# Redesigning a nanobody against UDP-N-acetylglucosamine kinase

The target is UDP-N-acetylglucosamine kinase from the Terrabacteria group, possibly a single domain of it: MKNKGYEVQLALIATKPELSYLSTLIRYEELYILNPNQARATPKEHHDFIVNHLVDNTRQLEELAIFERIQIYQRDRSCVYDSKENTTSAAEVLQEYLFGKWSKVEEEMLKSGEERLKDLTNRNGC

The starting nanobody, numbered sequentially: QVQLVESGGGLVQAGGSLRLSCAASGATLSNALMTWFRQAPGKEREFVAAVFWSSGSTTYLPSVKGRFTISRDNAKNTVYLQMSSLKPEDTAVYYCGGIFFSDDGSGLFLLYWGQGTQVTVSS

Co-folded model of the target and the binder:
């Protein structure tokens, strides 16, 4: 989120909850390699709580009109929603990307991330 | 649990001033966008002001710019709305809100609201 003097914009990253949680685990293991005493894990219950409220919270933000522009990106930085170019709800698009069908790319990201996590945990545990 | 508690509302004559407070508990505000909204009877909720906690950057509803000031106090974990030159059309319930972003790189956020405080501006 930024304020550049003329407008306030919101940029969201839409990714499947399983992928976003996997990313937090990978980040923890990478930080552990660099600084074992400072690495902190994200509790799964906390992550799930936020995910379960994200769509409704986004809908509330849309209704409040606090942001002149809302954009939604995938993790690869592709833009899948822009409130200045789309008439649909940002919350509805977000819901489809969070909880809708998995693409082949998303399935491959999950598999690759799980392999990365296994490599990291073996290195840290060994 | 995050809680947002507003105070400082009341009855004031046109041209007067009030200071609203919003005390936050249960969360750090370092990654938060703190907001004030208002809702008059029979009308939709309207954005008033916001401050990004880390940078202090602010934005305002145009009709209140120059009359209202949003500010923060890190030591008290509190956001303020200083209202001056009040007009009858400023009469509303004022709500404190917060958008709390995760600091783990996930892009996730939570949204919390206070219960509201009534501001009544008489002519």

All structures and binding outcomes here are computer predictions, not measurements.

1. The mutant S102G/D103G is about as good a predicted binder as the starting design, which stays the current lead. In the nanobody's CDR3 loop, Ser102 grazes target Ile50 and Asp103 makes a backbone hydrogen bond to target Arg27. Neither glycine keeps a lasting contact, so those interactions appear dispensable.

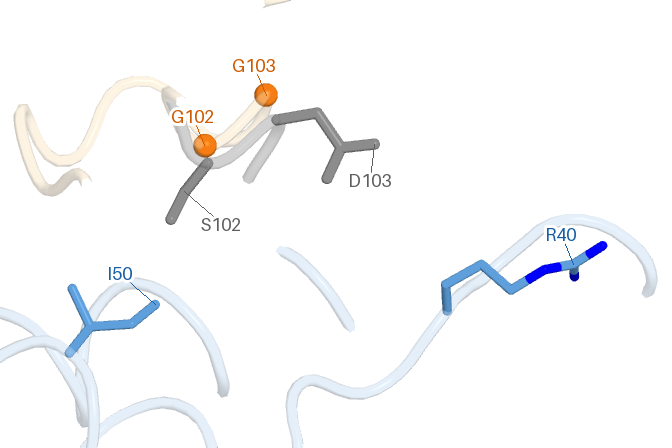
S102G and D103G near target Arg40 and Ile50, with old side chains gray, new ones orange and target residues blue. Here and below, any dashes link polar atoms that lie close in one sampled model; the discussion ignores those that don't recur across predictions.

2. S55G with S102P also leaves predicted binding essentially unchanged and is not kept. Position 55 in CDR2 has no stable contact either way, and Pro102 brushes target Ile50 as serine does. Binder Asp103 gains a salt bridge to target Arg27, without evident benefit.

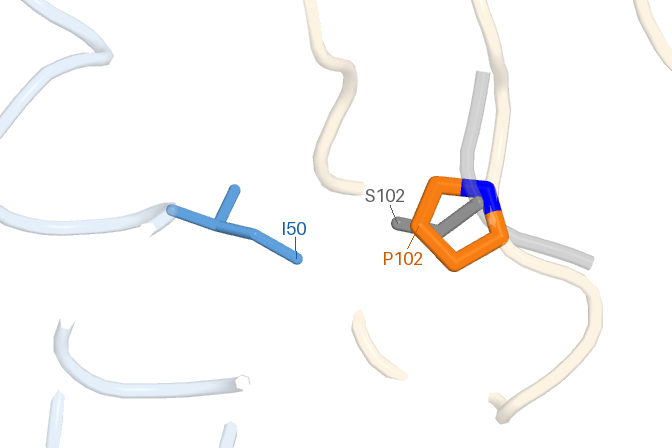
S102P beside target Ile50.

3. L111Q and Y112V together make a poorer predicted binder. In the current lead, Leu111 rests against target Asn57, Gln60 and Leu61, while Tyr112 skims target Phe49. The mutant cannot be placed reliably, perhaps because polar glutamine suits that partly greasy helix surface less well, though Y112V may contribute.

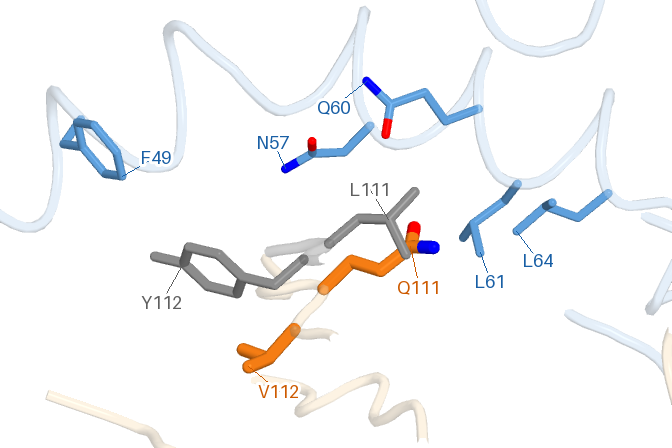
L111Q and Y112V with target Phe49, Asn57, Gln60, Leu61 and Leu64.

4. With D103N and L111F, the nanobody is a comparable predicted binder, and the current lead stands. Position 103 loses its bond to target Arg27. Phe111 keeps leucine's partners and also reaches target Leu64 and Ile66, suggesting room for a larger hydrophobic side chain.

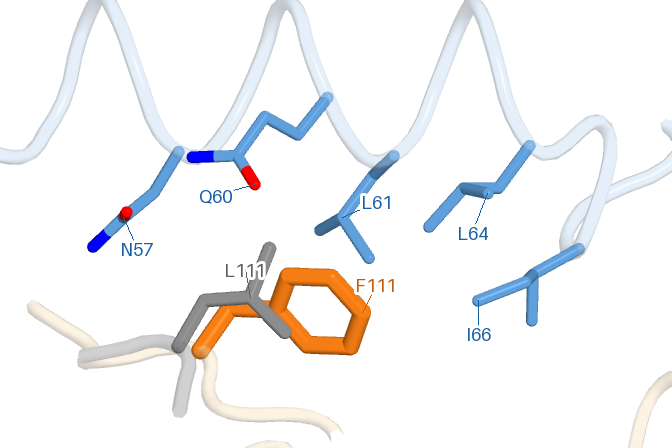
L111F among target Asn57, Gln60, Leu61, Leu64 and Ile66.

5. Combining F52I with L111E gives a poorer predicted binder, with no dependable pose. Glutamate would put a charge against target Leu61, a plausible penalty. However, binder Phe52 lies against target Met1, and its replacement could also matter.

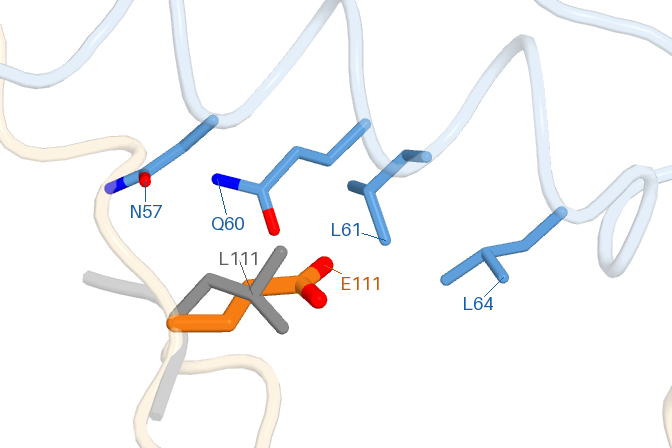
L111E overlaid on the current lead's pose, near target Asn57, Gln60, Leu61 and Leu64.

6. F109Y yields a far better predicted binder and becomes the current lead. The ring still sits among target Leu12, Leu54, Asn57 and Leu61, but the residue now hydrogen-bonds to both the backbone and side chain of target Thr58. The added hydroxyl probably explains the gain, finding polar partners without sacrificing hydrophobic packing. Elsewhere, binder Phe52 picks up target Val8, and binder Asp103 lets go of target Arg27.

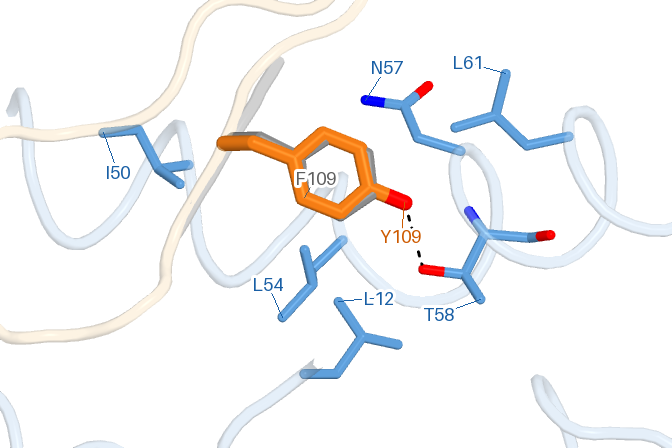
F109Y with target Leu12, Ile50, Leu54, Asn57, Thr58 and Leu61.

7. The I99M/Y109N mutant is a far poorer predicted binder, and its placement is uncertain. Asparagine is probably too short and polar to fill tyrosine's pocket. Methionine may also disturb the fit that binder Ile99 has against target Leu61 and Phe67.

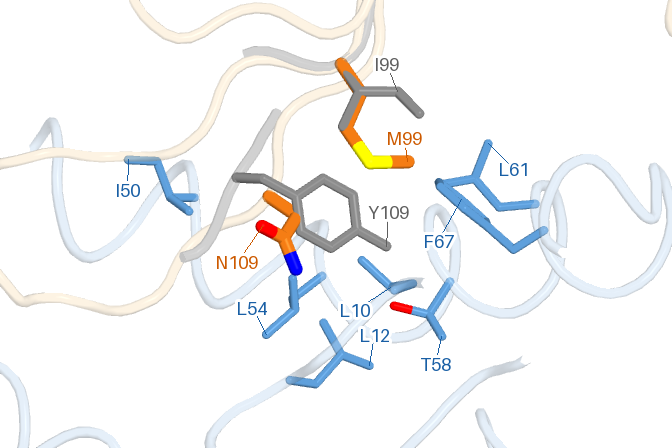
I99M and Y109N overlaid on the current lead's pose, with target Leu54, Thr58, Leu61 and Phe67.

8. D104E alone produces a poorer predicted binder. Asp104 only grazes target Thr24 and Arg27, whereas the longer glutamate forms a salt bridge with that arginine and a hydrogen bond to target Thr42. These contacts look favorable and do not explain the decline.

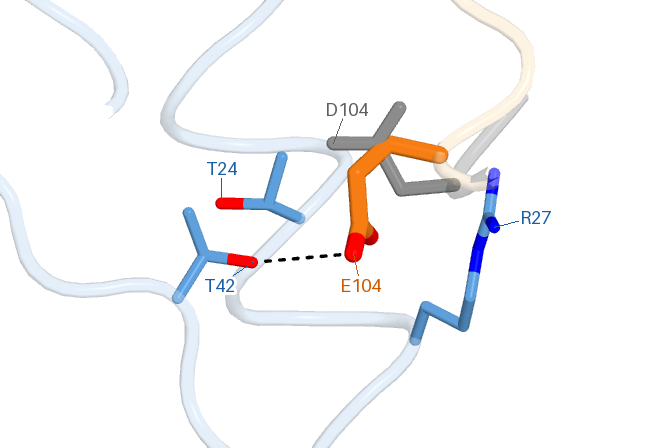
D104E near target Thr24, Arg27 and Thr42.

9. S57Y plus Y109K makes a much poorer predicted binder that has no convincing pose. In the current lead, binder Ser57 touches target Tyr6, where extra bulk might interfere. Lysine at 109 would also trade an aromatic ring for a charge among the target's leucines, which is likely costly.

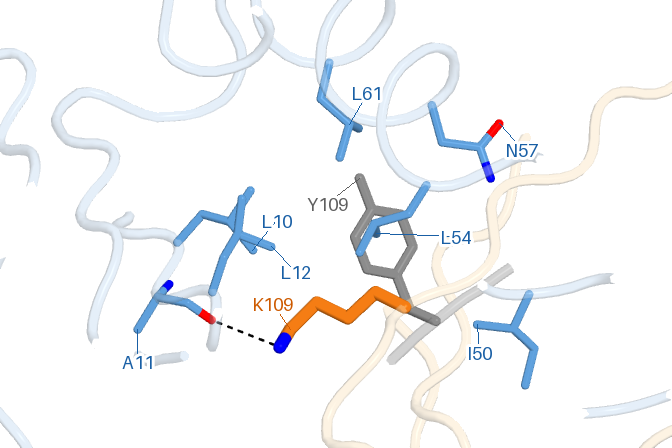
Y109K among target Leu10, Leu12, Leu54, Asn57 and Leu61.

10. Carrying Y109Q and L111V, the nanobody is a far poorer predicted binder. Both original residues press against target Asn57 and Leu61. No trustworthy complex emerges, but losing the ring and shortening the leucine would plausibly loosen the fit along this helix.

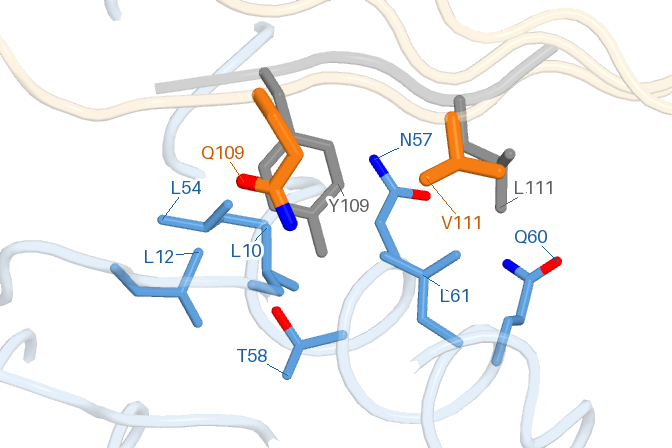
Y109Q and L111V with target Leu54, Asn57, Thr58, Gln60 and Leu61.

11. T59R paired with L111Q gives a much poorer predicted binder, again without a reliable pose. Arginine brings bulk and charge to where binder Thr59 meets target Val8. Glutamine at 111 has now fared badly alongside different substitutions, which hints that the position needs a hydrophobic residue.

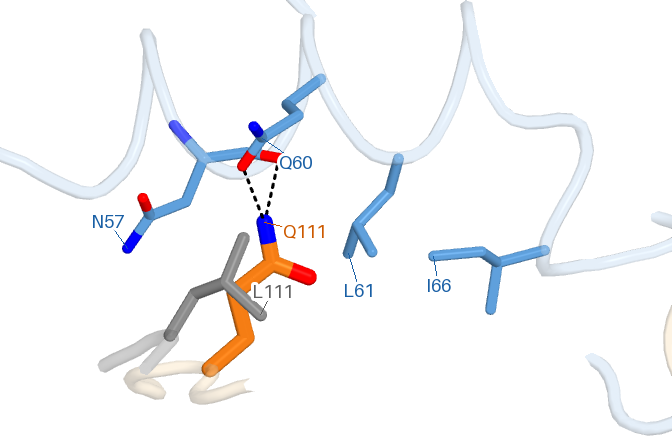
L111Q beside target Asn57, Gln60, Leu61 and Ile66.

12. The F101H/L108H mutant is a far poorer predicted binder. Binder Phe101 and Leu108 normally cover target Leu10 and Ile50, respectively. Histidine may be too polar for either spot or both, although the mutant's pose is too uncertain to tell.

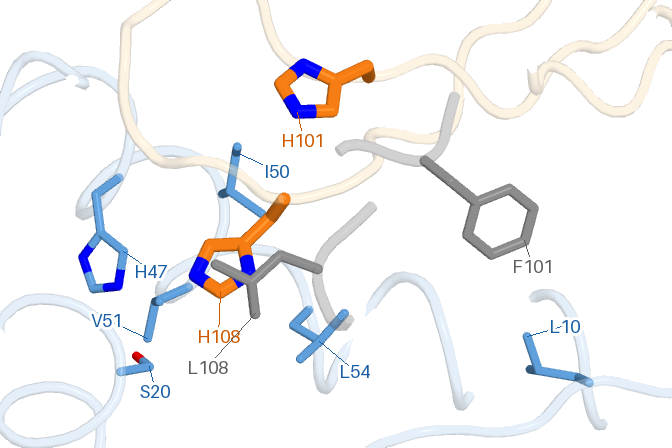
F101H and L108H overlaid on the current lead's pose, near target Leu10, His47, Ile50 and Val51.

13. L110V and L111N result in a far poorer predicted binder with no settled placement. Binder Leu110 lies against target Phe49 and Ile50, which valine may struggle to reach. Asparagine at 111 would also remove hydrophobic cover from target Leu61.

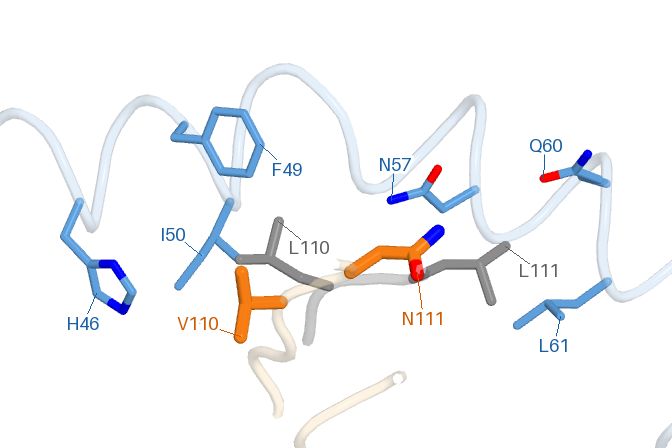
L110V and L111N with target Phe49, Ile50, Asn57, Gln60 and Leu61.

14. With D103N and S106G, the design is a much poorer predicted binder. The contacts offer no explanation: before and after, position 103 has no lasting partner and position 106 just brushes target Ile13. Glycine might make CDR3 too flexible, but its effect is not isolated.

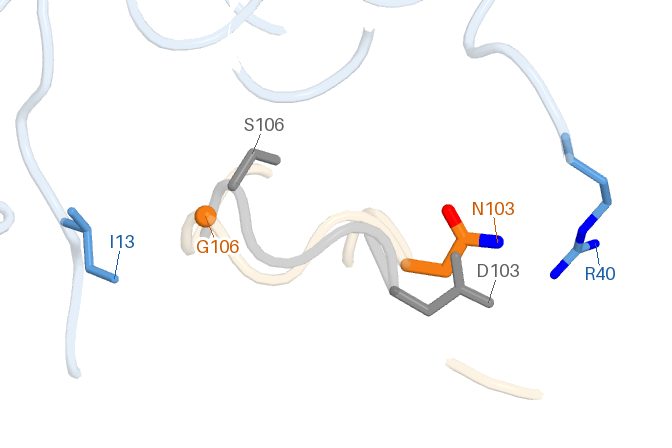
D103N and S106G near target Ile13 and Arg40.

15. F52R with L108Y is a better predicted binder, and both substitutions join Tyr109 in the current lead. Arg52 gives up phenylalanine's contact with target Val8. Where Leu108 meets only target Ile50, Tyr108 also reaches target Ser20, His47, Val51, Leu54 and Leu98 and hydrogen-bonds to the backbone of target Thr15. Binder Asp103 regains its bond to target Arg27, and binder Asp104 engages target Thr24 and Thr42. Fuller packing at 108 is a plausible cause, though neither substitution is tested alone.

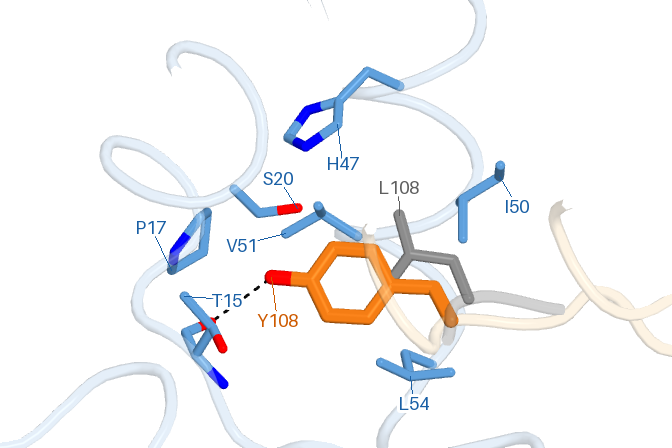
L108Y among target Thr15, Ser20, His47, Ile50, Val51 and Leu54.

16. G105Y and Y109L make a far poorer predicted binder. Tyr105 adds packing against target Thr24 and His47, where glycine only grazes target Arg75. Leu109 stays among the target's leucines and makes a backbone hydrogen bond to target Asn57, but the bonds to target Thr58 disappear. Binder Asp103 and Asp104 lose their contacts too, so either substitution could be responsible.

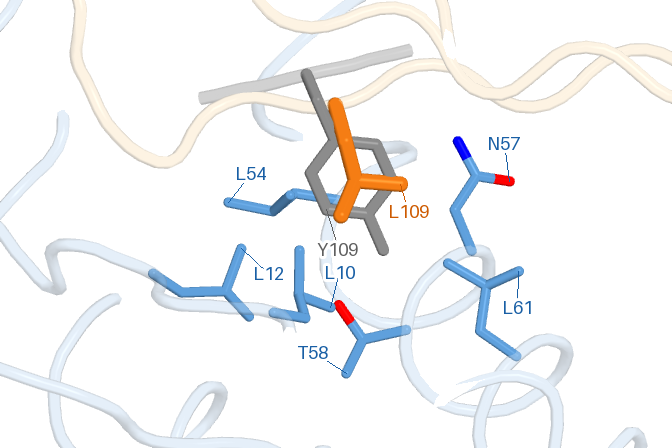
Y109L with target Leu10, Leu12, Leu54, Asn57, Thr58 and Leu61.

17. T59Y plus D104N gives a better predicted binder, which becomes the current lead. Tyr59 keeps threonine's contact with target Val8 and extends to target Glu7, while Asn104 releases target Thr24 and Thr42. Binder Ser106 and Tyr108 gain hydrogen bonds to the backbone of target Ile13, and binder Tyr109 reaches target Leu10. Contacts with target Ser20, Arg27 and Phe67 drop away. A closer fit to the target's strand may outweigh those losses, but neither substitution can be credited separately.

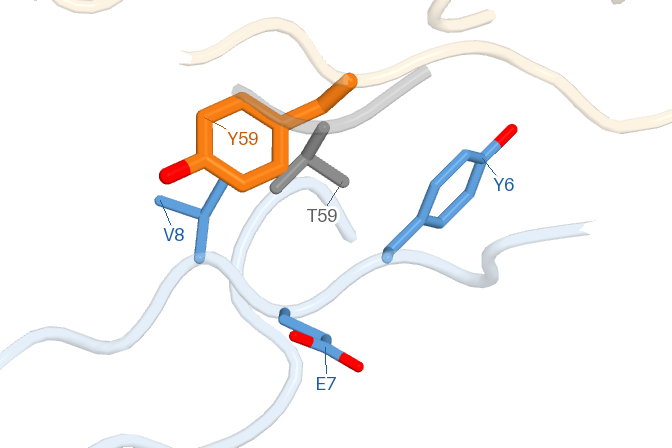
T59Y beside target Tyr6, Glu7 and Val8.

The best design overall carries F52R, T59Y, D104N, L108Y and F109Y. It is a far better predicted binder than the starting nanobody, with a confidently modelled interface.

Its sequence is: QVQLVESGGGLVQAGGSLRLSCAASGATLSNALMTWFRQAPGKEREFVAAVRWSSGSTYYLPSVKGRFTISRDNAKNTVYLQMSSLKPEDTAVYYCGGIFFSDNGSGYYLLYWGQGTQVTVSS

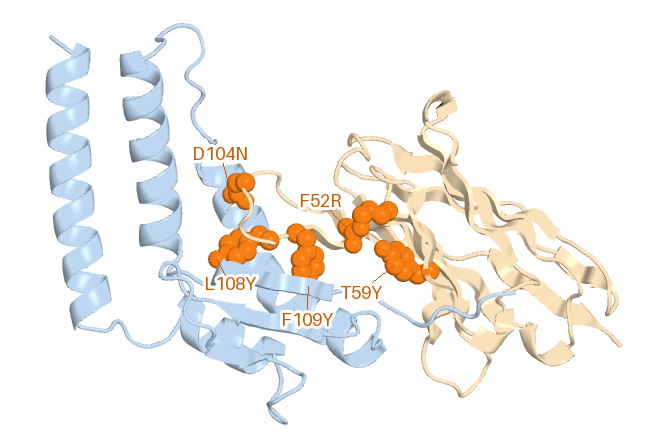
The final complex, with the target pale blue, the nanobody pale orange and side chains that differ from the start as orange spheres.

Against this target, the predictions favor a hydrophobic CDR3 with well-placed hydroxyl groups. The clearest preference is tyrosine at binder position 109, filling a leucine-lined pocket while bonding to target Thr58. Tyrosine at 108 appears to work similarly, covering target Ile50, Val51 and Leu54 and bonding to the backbone of target Ile13 and Thr15. Binder Ser106 pairs backbone to backbone with target Ile13.

Around them, the predictions favor keeping binder Ile99, Phe101, Leu110 and Leu111 hydrophobic, with phenylalanine apparently tolerated at 111. The nanobody's framework residues Phe37, Arg45, Phe47 and Trp113, none of them varied here, cover the patch around target Leu64 and Ile66, while binder Tyr59 lies over target Glu7 and Val8.

Mutants that remove the ring at 109, put polar or charged residues at 111, or shrink the leucines at 110 and 111 are all poorer predicted binders, although each carries a second substitution. Salt bridges to target Arg27 bring no predicted gain, so an extra contact is not by itself a reason to keep a change.